# Mutations in a minibinder against an actinomycete Fe2OG dioxygenase

The binder covers a surface of strands and adjoining loops on an Fe2OG dioxygenase domain-containing protein from Actinomycetes. It is a 66-residue minibinder with three helices and two strands. All structures and binding outcomes here are computed predictions, with no experimental measurement.

Target sequence: MIHISESLVLQTVESFLTPDELATLSKIMDADPQLADWAPRFEADVVTAPPQAQEILQQATARALPALRRAIPSLGYAAPWAYTVLTAGQRIATHVDGIPDPGAEHCRLGRIGVVLEEAESGGEFYVETTADDGIWSGQFVGEKENFLPGTPLTRSVPHAPGPDGSPHHSVPDWLAATDRTRWLADAGAGVAVAYGAQVIHGVRPVRGGRLRKFVTDLLT

Starting binder: MSEKQEKKAEKIKKLLKEYGIEVEVFDDDGELVIGILDSDPKKKSKYLEKIISLNIFKRIKKELEE

Predicted starting complex, target first:
Amino acid sequence: MIHISESLVLQTVESFLTPDELATLSKIMDADPQLADWAPRFEADVVTAPPQAQEILQQATARALPALRRAIPSLGYAAPWAYTVLTAGQRIATHVDGIPDPGAEHCRLGRIGVVLEEAESGGEFYVETTADDGIWSGQFVGEKENFLPGTPLTRSVPHAPGPDGSPHHSVPDWLAATDRTRWLADAGAGVAVAYGAQVIHGVRPVRGGRLRKFVTDLLT
Amino acid sequence: MSEKQEKKAEKIKKLLKEYGIEVEVFDDDGELVIGILDSDPKKKSKYLEKIISLNIFKRIKKELEE
Repeated sequence: MIHISESLVLQTVESFLTPDELATLSKIMDADPQLADWAPRFEADVVTAPPQAQEILQQATARALPALRRAIPSLGYAAPWAYTVLTAGQRIATHVDGIPDPGAEHCRLGRIGVVLEEAESGGEFYVETTADDGIWSGQFVGEKENFLPGTPLTRSVPHAPGPDGSPHHSVPDWLAATDRTRWLADAGAGVAVAYGAQVIHGVRPVRGGRLRKFVTDLLT
Repeated sequence: MSEKQEKKAEKIKKLLKEYGIEVEVFDDDGELVIGILDSDPKKKSKYLEKIISLNIFKRIKKELEE
């Protein structure tokens, strides 16, 4: 059975990418005619990683799986990796992914990200903690969904571009109203950070350079 | 940072010191931000995992509610 703690983890995977893998991924992305200088207009826009990058990332994921399963025992595999870029002024607004389909055969319990290229300044990944009940939806799951009975679910922040083509996501009023503490949780290039689906998180604005990263879902 | 956030920051620093964890606290555009003070990235990550762990998280939650 899935325990709530599996959706609330924070874990680093040191040396997730070897130096050679990191260098190879940089070459792949720099050589891609569509992605080398890609500057997404919308925060949190992603594209599927190119096939060659995908192979490297899946191999790294396979190496990390035993360590990830110590924190997320129900973890089965990672979805195909996506790629994103944040440039100056862009951020990922504070949000919580949630568990929108807890009864699914392959339930998302978390996500994992790895930095390809650090920003020159800004772009720090962060997580937040709160004692405020406002983050909980009032929904509970149990054995029907393969969860420990009485497991609570958070609300989810809808993932959408800003209205009228705005590049920014907004923080919903219910989340903005909670009393939260923000913890810097960023890691260097090639180090992965896995975080539970019910963990509040975001990325501070990039102030200089660009942040290039890969991310994917961690599924049962 | 508001007076409420400053009091919260002091409680957090004090609590984490009991666990041997040094932090910096700063205001970033009105948000209370906490960073773990250590030059070793592995130690920072390990401390953060402790903070998020169910036992430390429950204790921090209790202190902030008082």

Each variant is made from, and compared with, the working design, meaning the best so far.

## 1. L48→T

L48→T, in helix 2, is predicted to weaken binding. The leucine rests against target L10, W183 and A185, and the variant cannot be docked reliably. Shorter, more polar threonine probably covers this hydrophobic patch poorly.

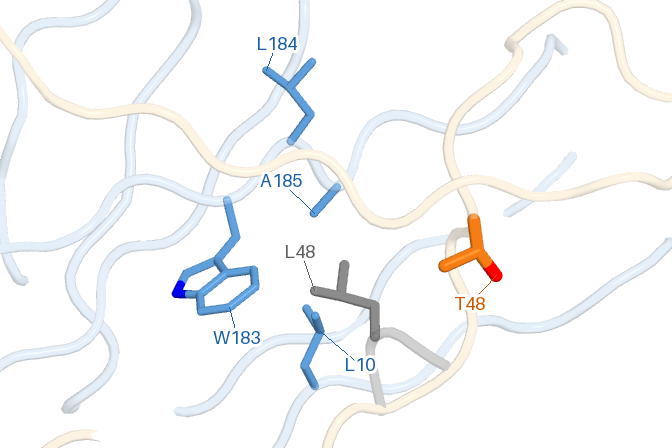
L48→T on the earlier pose near target L10, W183 and A185, with the old side chain gray, the new one orange and target residues blue. Each close-up shows one of several predicted models, with close polar atoms joined by dashes; the text goes by what most predictions agree on, which may be fewer bonds.

## 2. D28→S

D28→S, in strand 1, is predicted to destabilize the complex greatly. The aspartate forms a salt bridge with target R204, which neutral serine cannot replace. That loss plausibly explains why no dependable pose emerges.

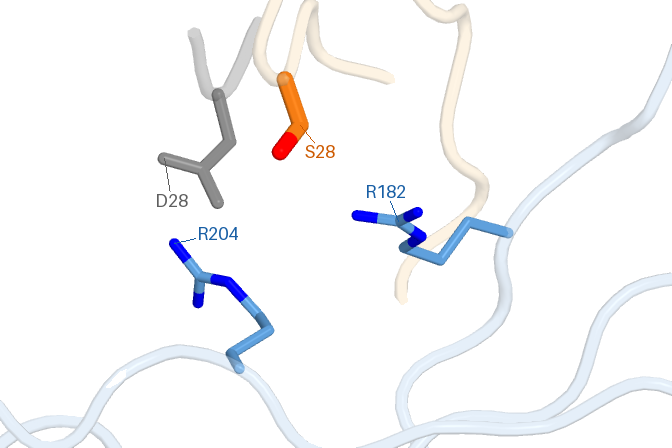
D28→S on the earlier pose, with target R182 and R204.

## 3. E31→L + I51→R

E31→L + I51→R is predicted to weaken binding sharply. On strand 2, E31 lies against target R182, near the like-charged E128. On helix 2, I51 touches target W183. The variant's placement is uncertain. Putting a charge at a hydrophobic contact may be costly, but neither mutation is tested alone.

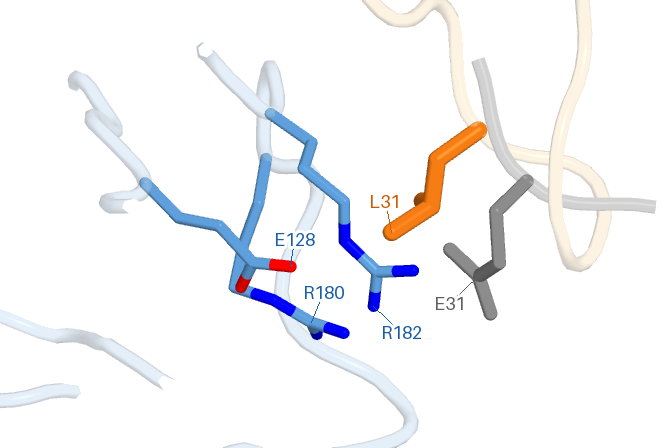
E31→L beside target E128, R180 and R182.

## 4. E49→N + K61→H

With E49→N + K61→H, the complex is predicted to be far less stable. E49, in helix 2, touches target Q11 and hydrogen-bonds to T12, while K61, in helix 3, meets target A131. Lacking a trustworthy pose, the variant does not reveal which change matters.

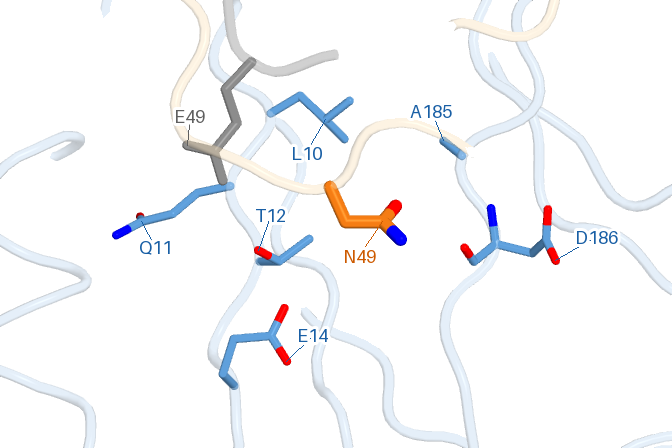
E49→N on the earlier pose, near target Q11, T12 and E14.

## 5. E49→D

E49→D is predicted to strengthen binding greatly and enters the working design. The shorter acid gives up the hydrogen bonds to target T12 and approaches the like-charged E14, so its own contacts do not explain the gain. The benefit may come from a shift in pose, which pairs binder K4 with target D179, binder K44 with target D186, and binder L37 with target L184.

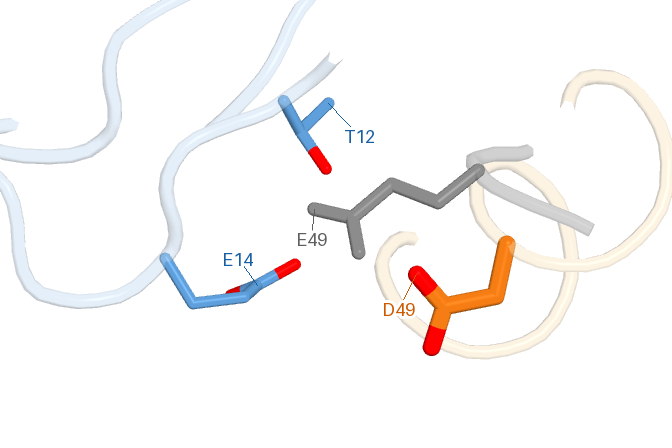
E49→D near target T12 and E14, with the old binder laid onto the new pose.

## 6. I52→M + K61→H

A large loss of stability is predicted for I52→M + K61→H. In helix 2, methionine keeps target L10 and trades Q11 and T12 for V127, T129 and W183. Histidine adds a hydrogen bond to target T129. These contacts look reasonable, but the binder shifts and its L37 and Y47 leave target L184, which may outweigh them.

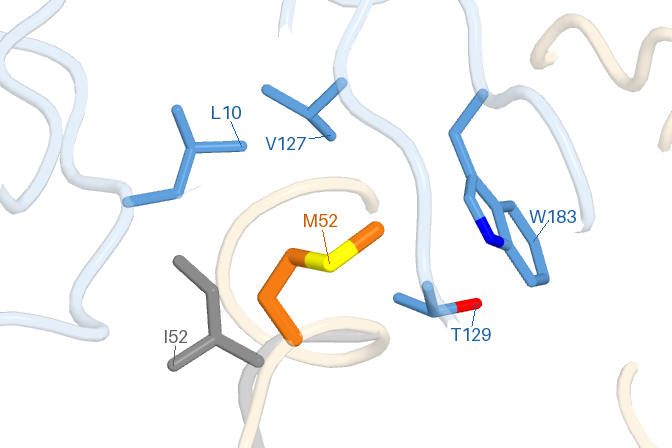
I52→M among target L10, V127, T129 and W183, with the old binder laid onto the new pose.

## 7. E31→D + L48→H

E31→D + L48→H is predicted to destabilize the complex severely. In the working design, E31 forms a salt bridge with target R180, and L48 lies against target T12, A185 and A187. No reliable arrangement is found for the variant. A shorter acid might miss its partner, and polar histidine might suit the alanines poorly.

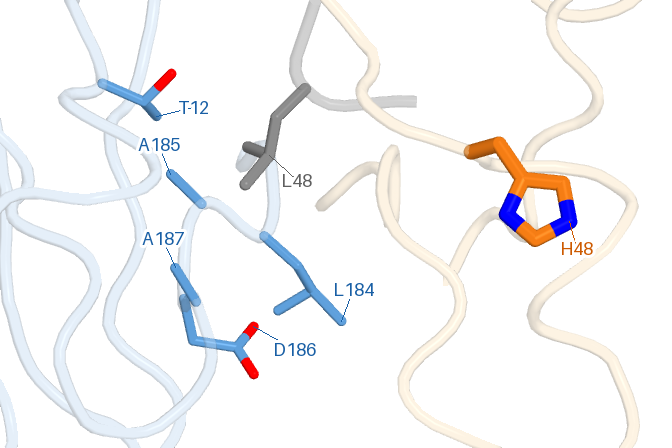
L48→H on the earlier pose, near target T12, A185 and A187.

## 8. D28→E + L48→Y

Binding is predicted to weaken markedly with D28→E + L48→Y. D28 now bridges target R182 and R204. Glutamate keeps the charge but lengthens the reach, while tyrosine adds bulk beside target A185 and A187. Either could disturb the fit, and the pose is too uncertain to tell.

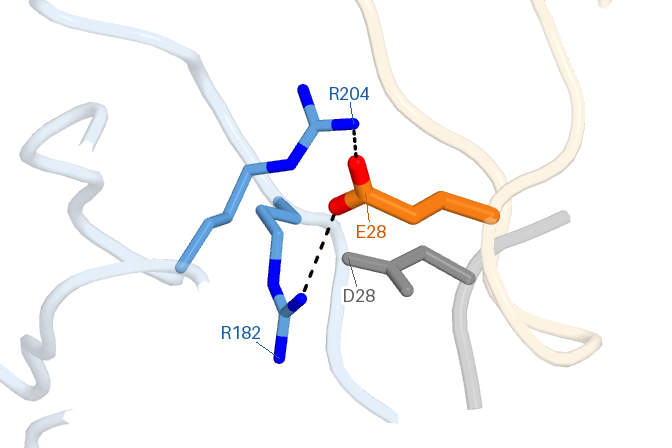
D28→E with target R182 and R204.

## 9. I34→V + I51→V

I34→V + I51→V is predicted to weaken binding substantially. On strand 2, V34 preserves the backbone hydrogen bonds to target R182 and L184 and the contact with W183. V51 keeps target L10 but exchanges W183 for Q11. That retreat from the tryptophan may contribute, as may the lost salt bridge between binder K44 and target D186.

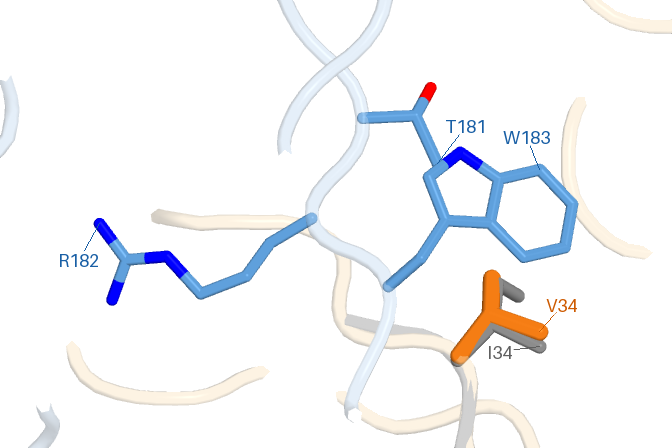
I34→V beside target T181, R182 and W183.

## 10. Y47→K + I52→V

The helix 2 pair Y47→K + I52→V is predicted to destabilize the complex heavily. Y47 leans on target L184 and hydrogen-bonds to its backbone, while I52 covers target L10, Q11 and T12. Losing the ring and shortening the isoleucine could both reduce packing, though the variant yields no credible pose to check.

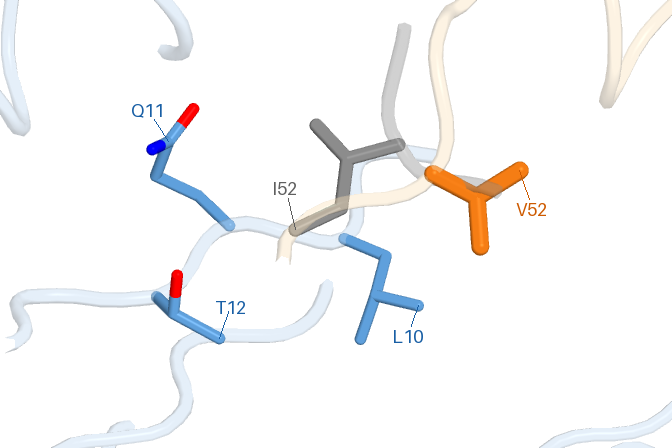
I52→V on the earlier pose, with target L10, Q11 and T12.

## 11. S45→R + F57→W

S45→R + F57→W is predicted to stabilize the complex, and both mutations are kept. In helix 2, arginine replaces serine's hydrogen bond to target E14 with a salt bridge and also reaches T12 and V191. In helix 3, tryptophan lies on target T129 and T130, giving up phenylalanine's contacts with L8, V127 and V199. The charge pairing is an attractive explanation, but both residues and the pose change together.

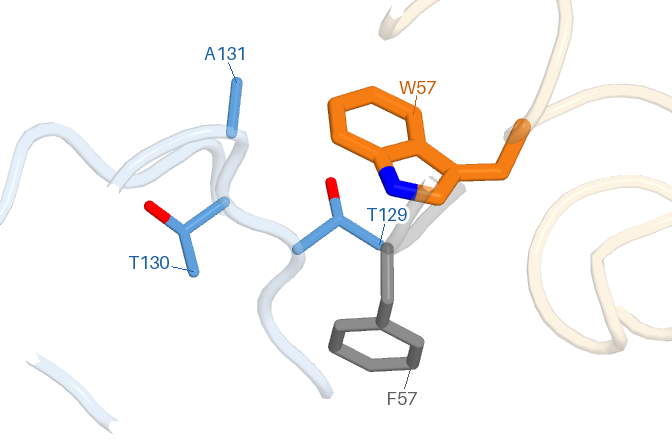
F57→W near target T129, T130 and A131, with the old binder laid onto the new pose.

## 12. I34→V + K61→H

Binding is predicted to strengthen with I34→V + K61→H, and the pair joins the working design. V34 loses target T181 but maintains the strand pairing. Where lysine touches only target A131, histidine also contacts T129 and T130 and hydrogen-bonds to T129, possibly securing helix 3. Both mutations appear in earlier losing variants, so their effect seems to depend on the surrounding sequence.

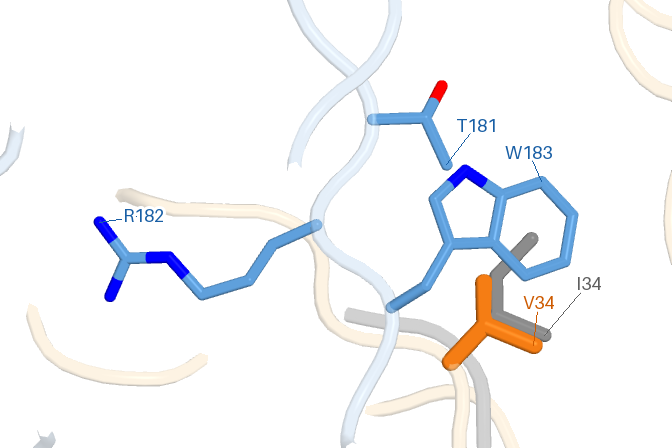
I34→V alongside target T181, R182 and W183.

## 13. V33→A + I52→F

V33→A + I52→F is predicted to stabilize the complex and is carried forward. On strand 2, alanine retains target R182 and releases L184. Phenylalanine adds target T129 to isoleucine's contacts with L10, V127 and W183. Methionine reaches the same residues in losing variant 6, so any benefit may lie in the rigid ring or the changed surroundings. The share due to A33 is unknown.

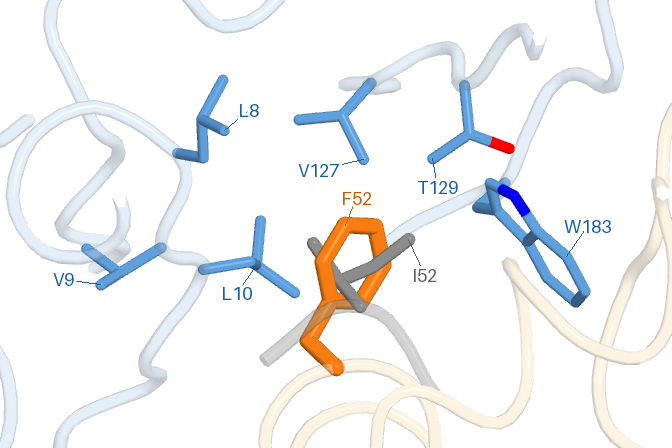
I52→F among target L10, V127, T129 and W183.

## 14. E31→K

E31→K is predicted to leave binding essentially unchanged and is not adopted. Lysine forfeits the salt bridge to target R180 and sits near the positive R180 and R182, but touches the acidic E128. With both charges nearby, gains and losses may cancel.

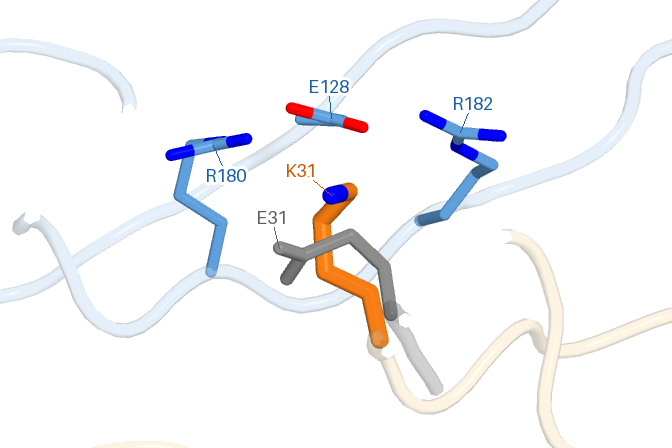
E31→K between target E128, R180 and R182.

## 15. F52→Q + I60→V

F52→Q + I60→V is predicted to weaken binding. Of phenylalanine's partners, polar glutamine keeps only target L10, whereas position 60, in helix 3, still touches target W183. Poorer packing at 52 is a likely contributor, although binder D49 also loses its hydrogen bond to target Q11.

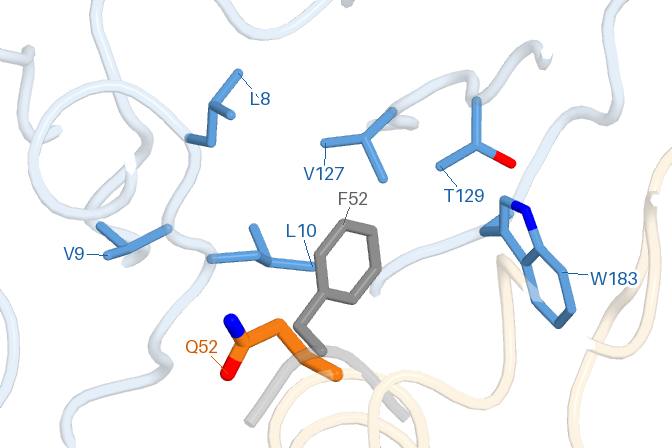
F52→Q near target L10, V127, T129 and W183.

## 16. R45→K + F52→L

R45→K + F52→L is predicted to destabilize the complex considerably. Arginine forms a salt bridge with target E14 and a hydrogen bond to the D186 backbone, whereas lysine only grazes E14. Leucine retains just target L10, and the binder shifts. Keeping charge and hydrophobicity appears insufficient here, though the two costs cannot be separated.

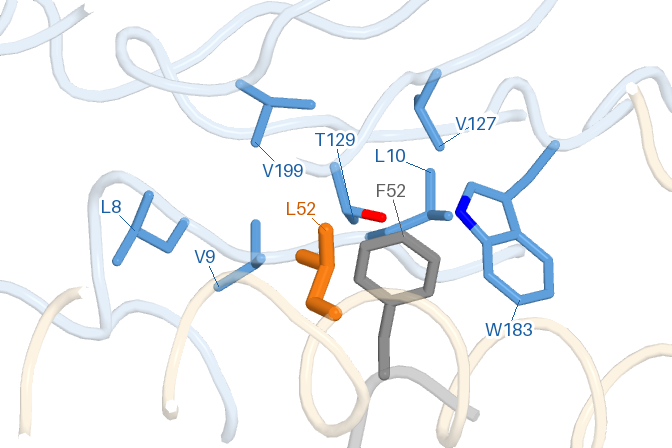
F52→L near target L10, V127, T129 and W183.

## The final design and what the target favors

The best design is variant 13, carrying V33→A + I34→V + S45→R + E49→D + I52→F + F57→W + K61→H. It is predicted to bind far more strongly than the start, with a confidently modelled interface.

Final binder: MSEKQEKKAEKIKKLLKEYGIEVEVFDDDGELAVGILDSDPKKKRKYLDKIFSLNIWKRIHKELEE

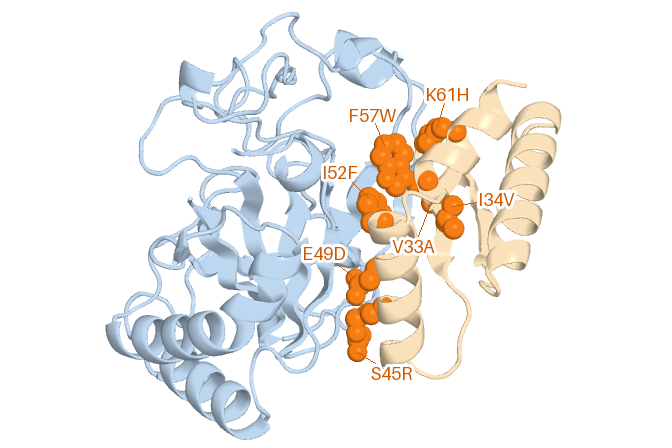
The final complex, with the target pale blue, the binder pale orange and side chains that differ from the start as orange spheres.

The predictions favor a binder strand, here residues 32–34, paired by its backbone with target R182 and L184. Beside it, hydrophobic side chains should cover target L10 and W183, with leucine at binder 48, isoleucine at 51 and phenylalanine at 52. Binder W57 and H61 extend the interface over target T129.

Around this core, the predictions favor aspartate at binder 28, facing target R182 and R204, and arginine at 45, facing target E14. Aspartate is preferred to glutamate at 49, where it hydrogen-bonds to target Q11 and T12 in the final model. Binder 31 tolerates either glutamate or lysine.

The changes to avoid, on these predictions, are removing the charge at binder 28 and placing small or polar residues at 48. Smaller or polar residues at 51 and 52, and lysine at 45, also look unfavorable, though that evidence comes only from paired mutations.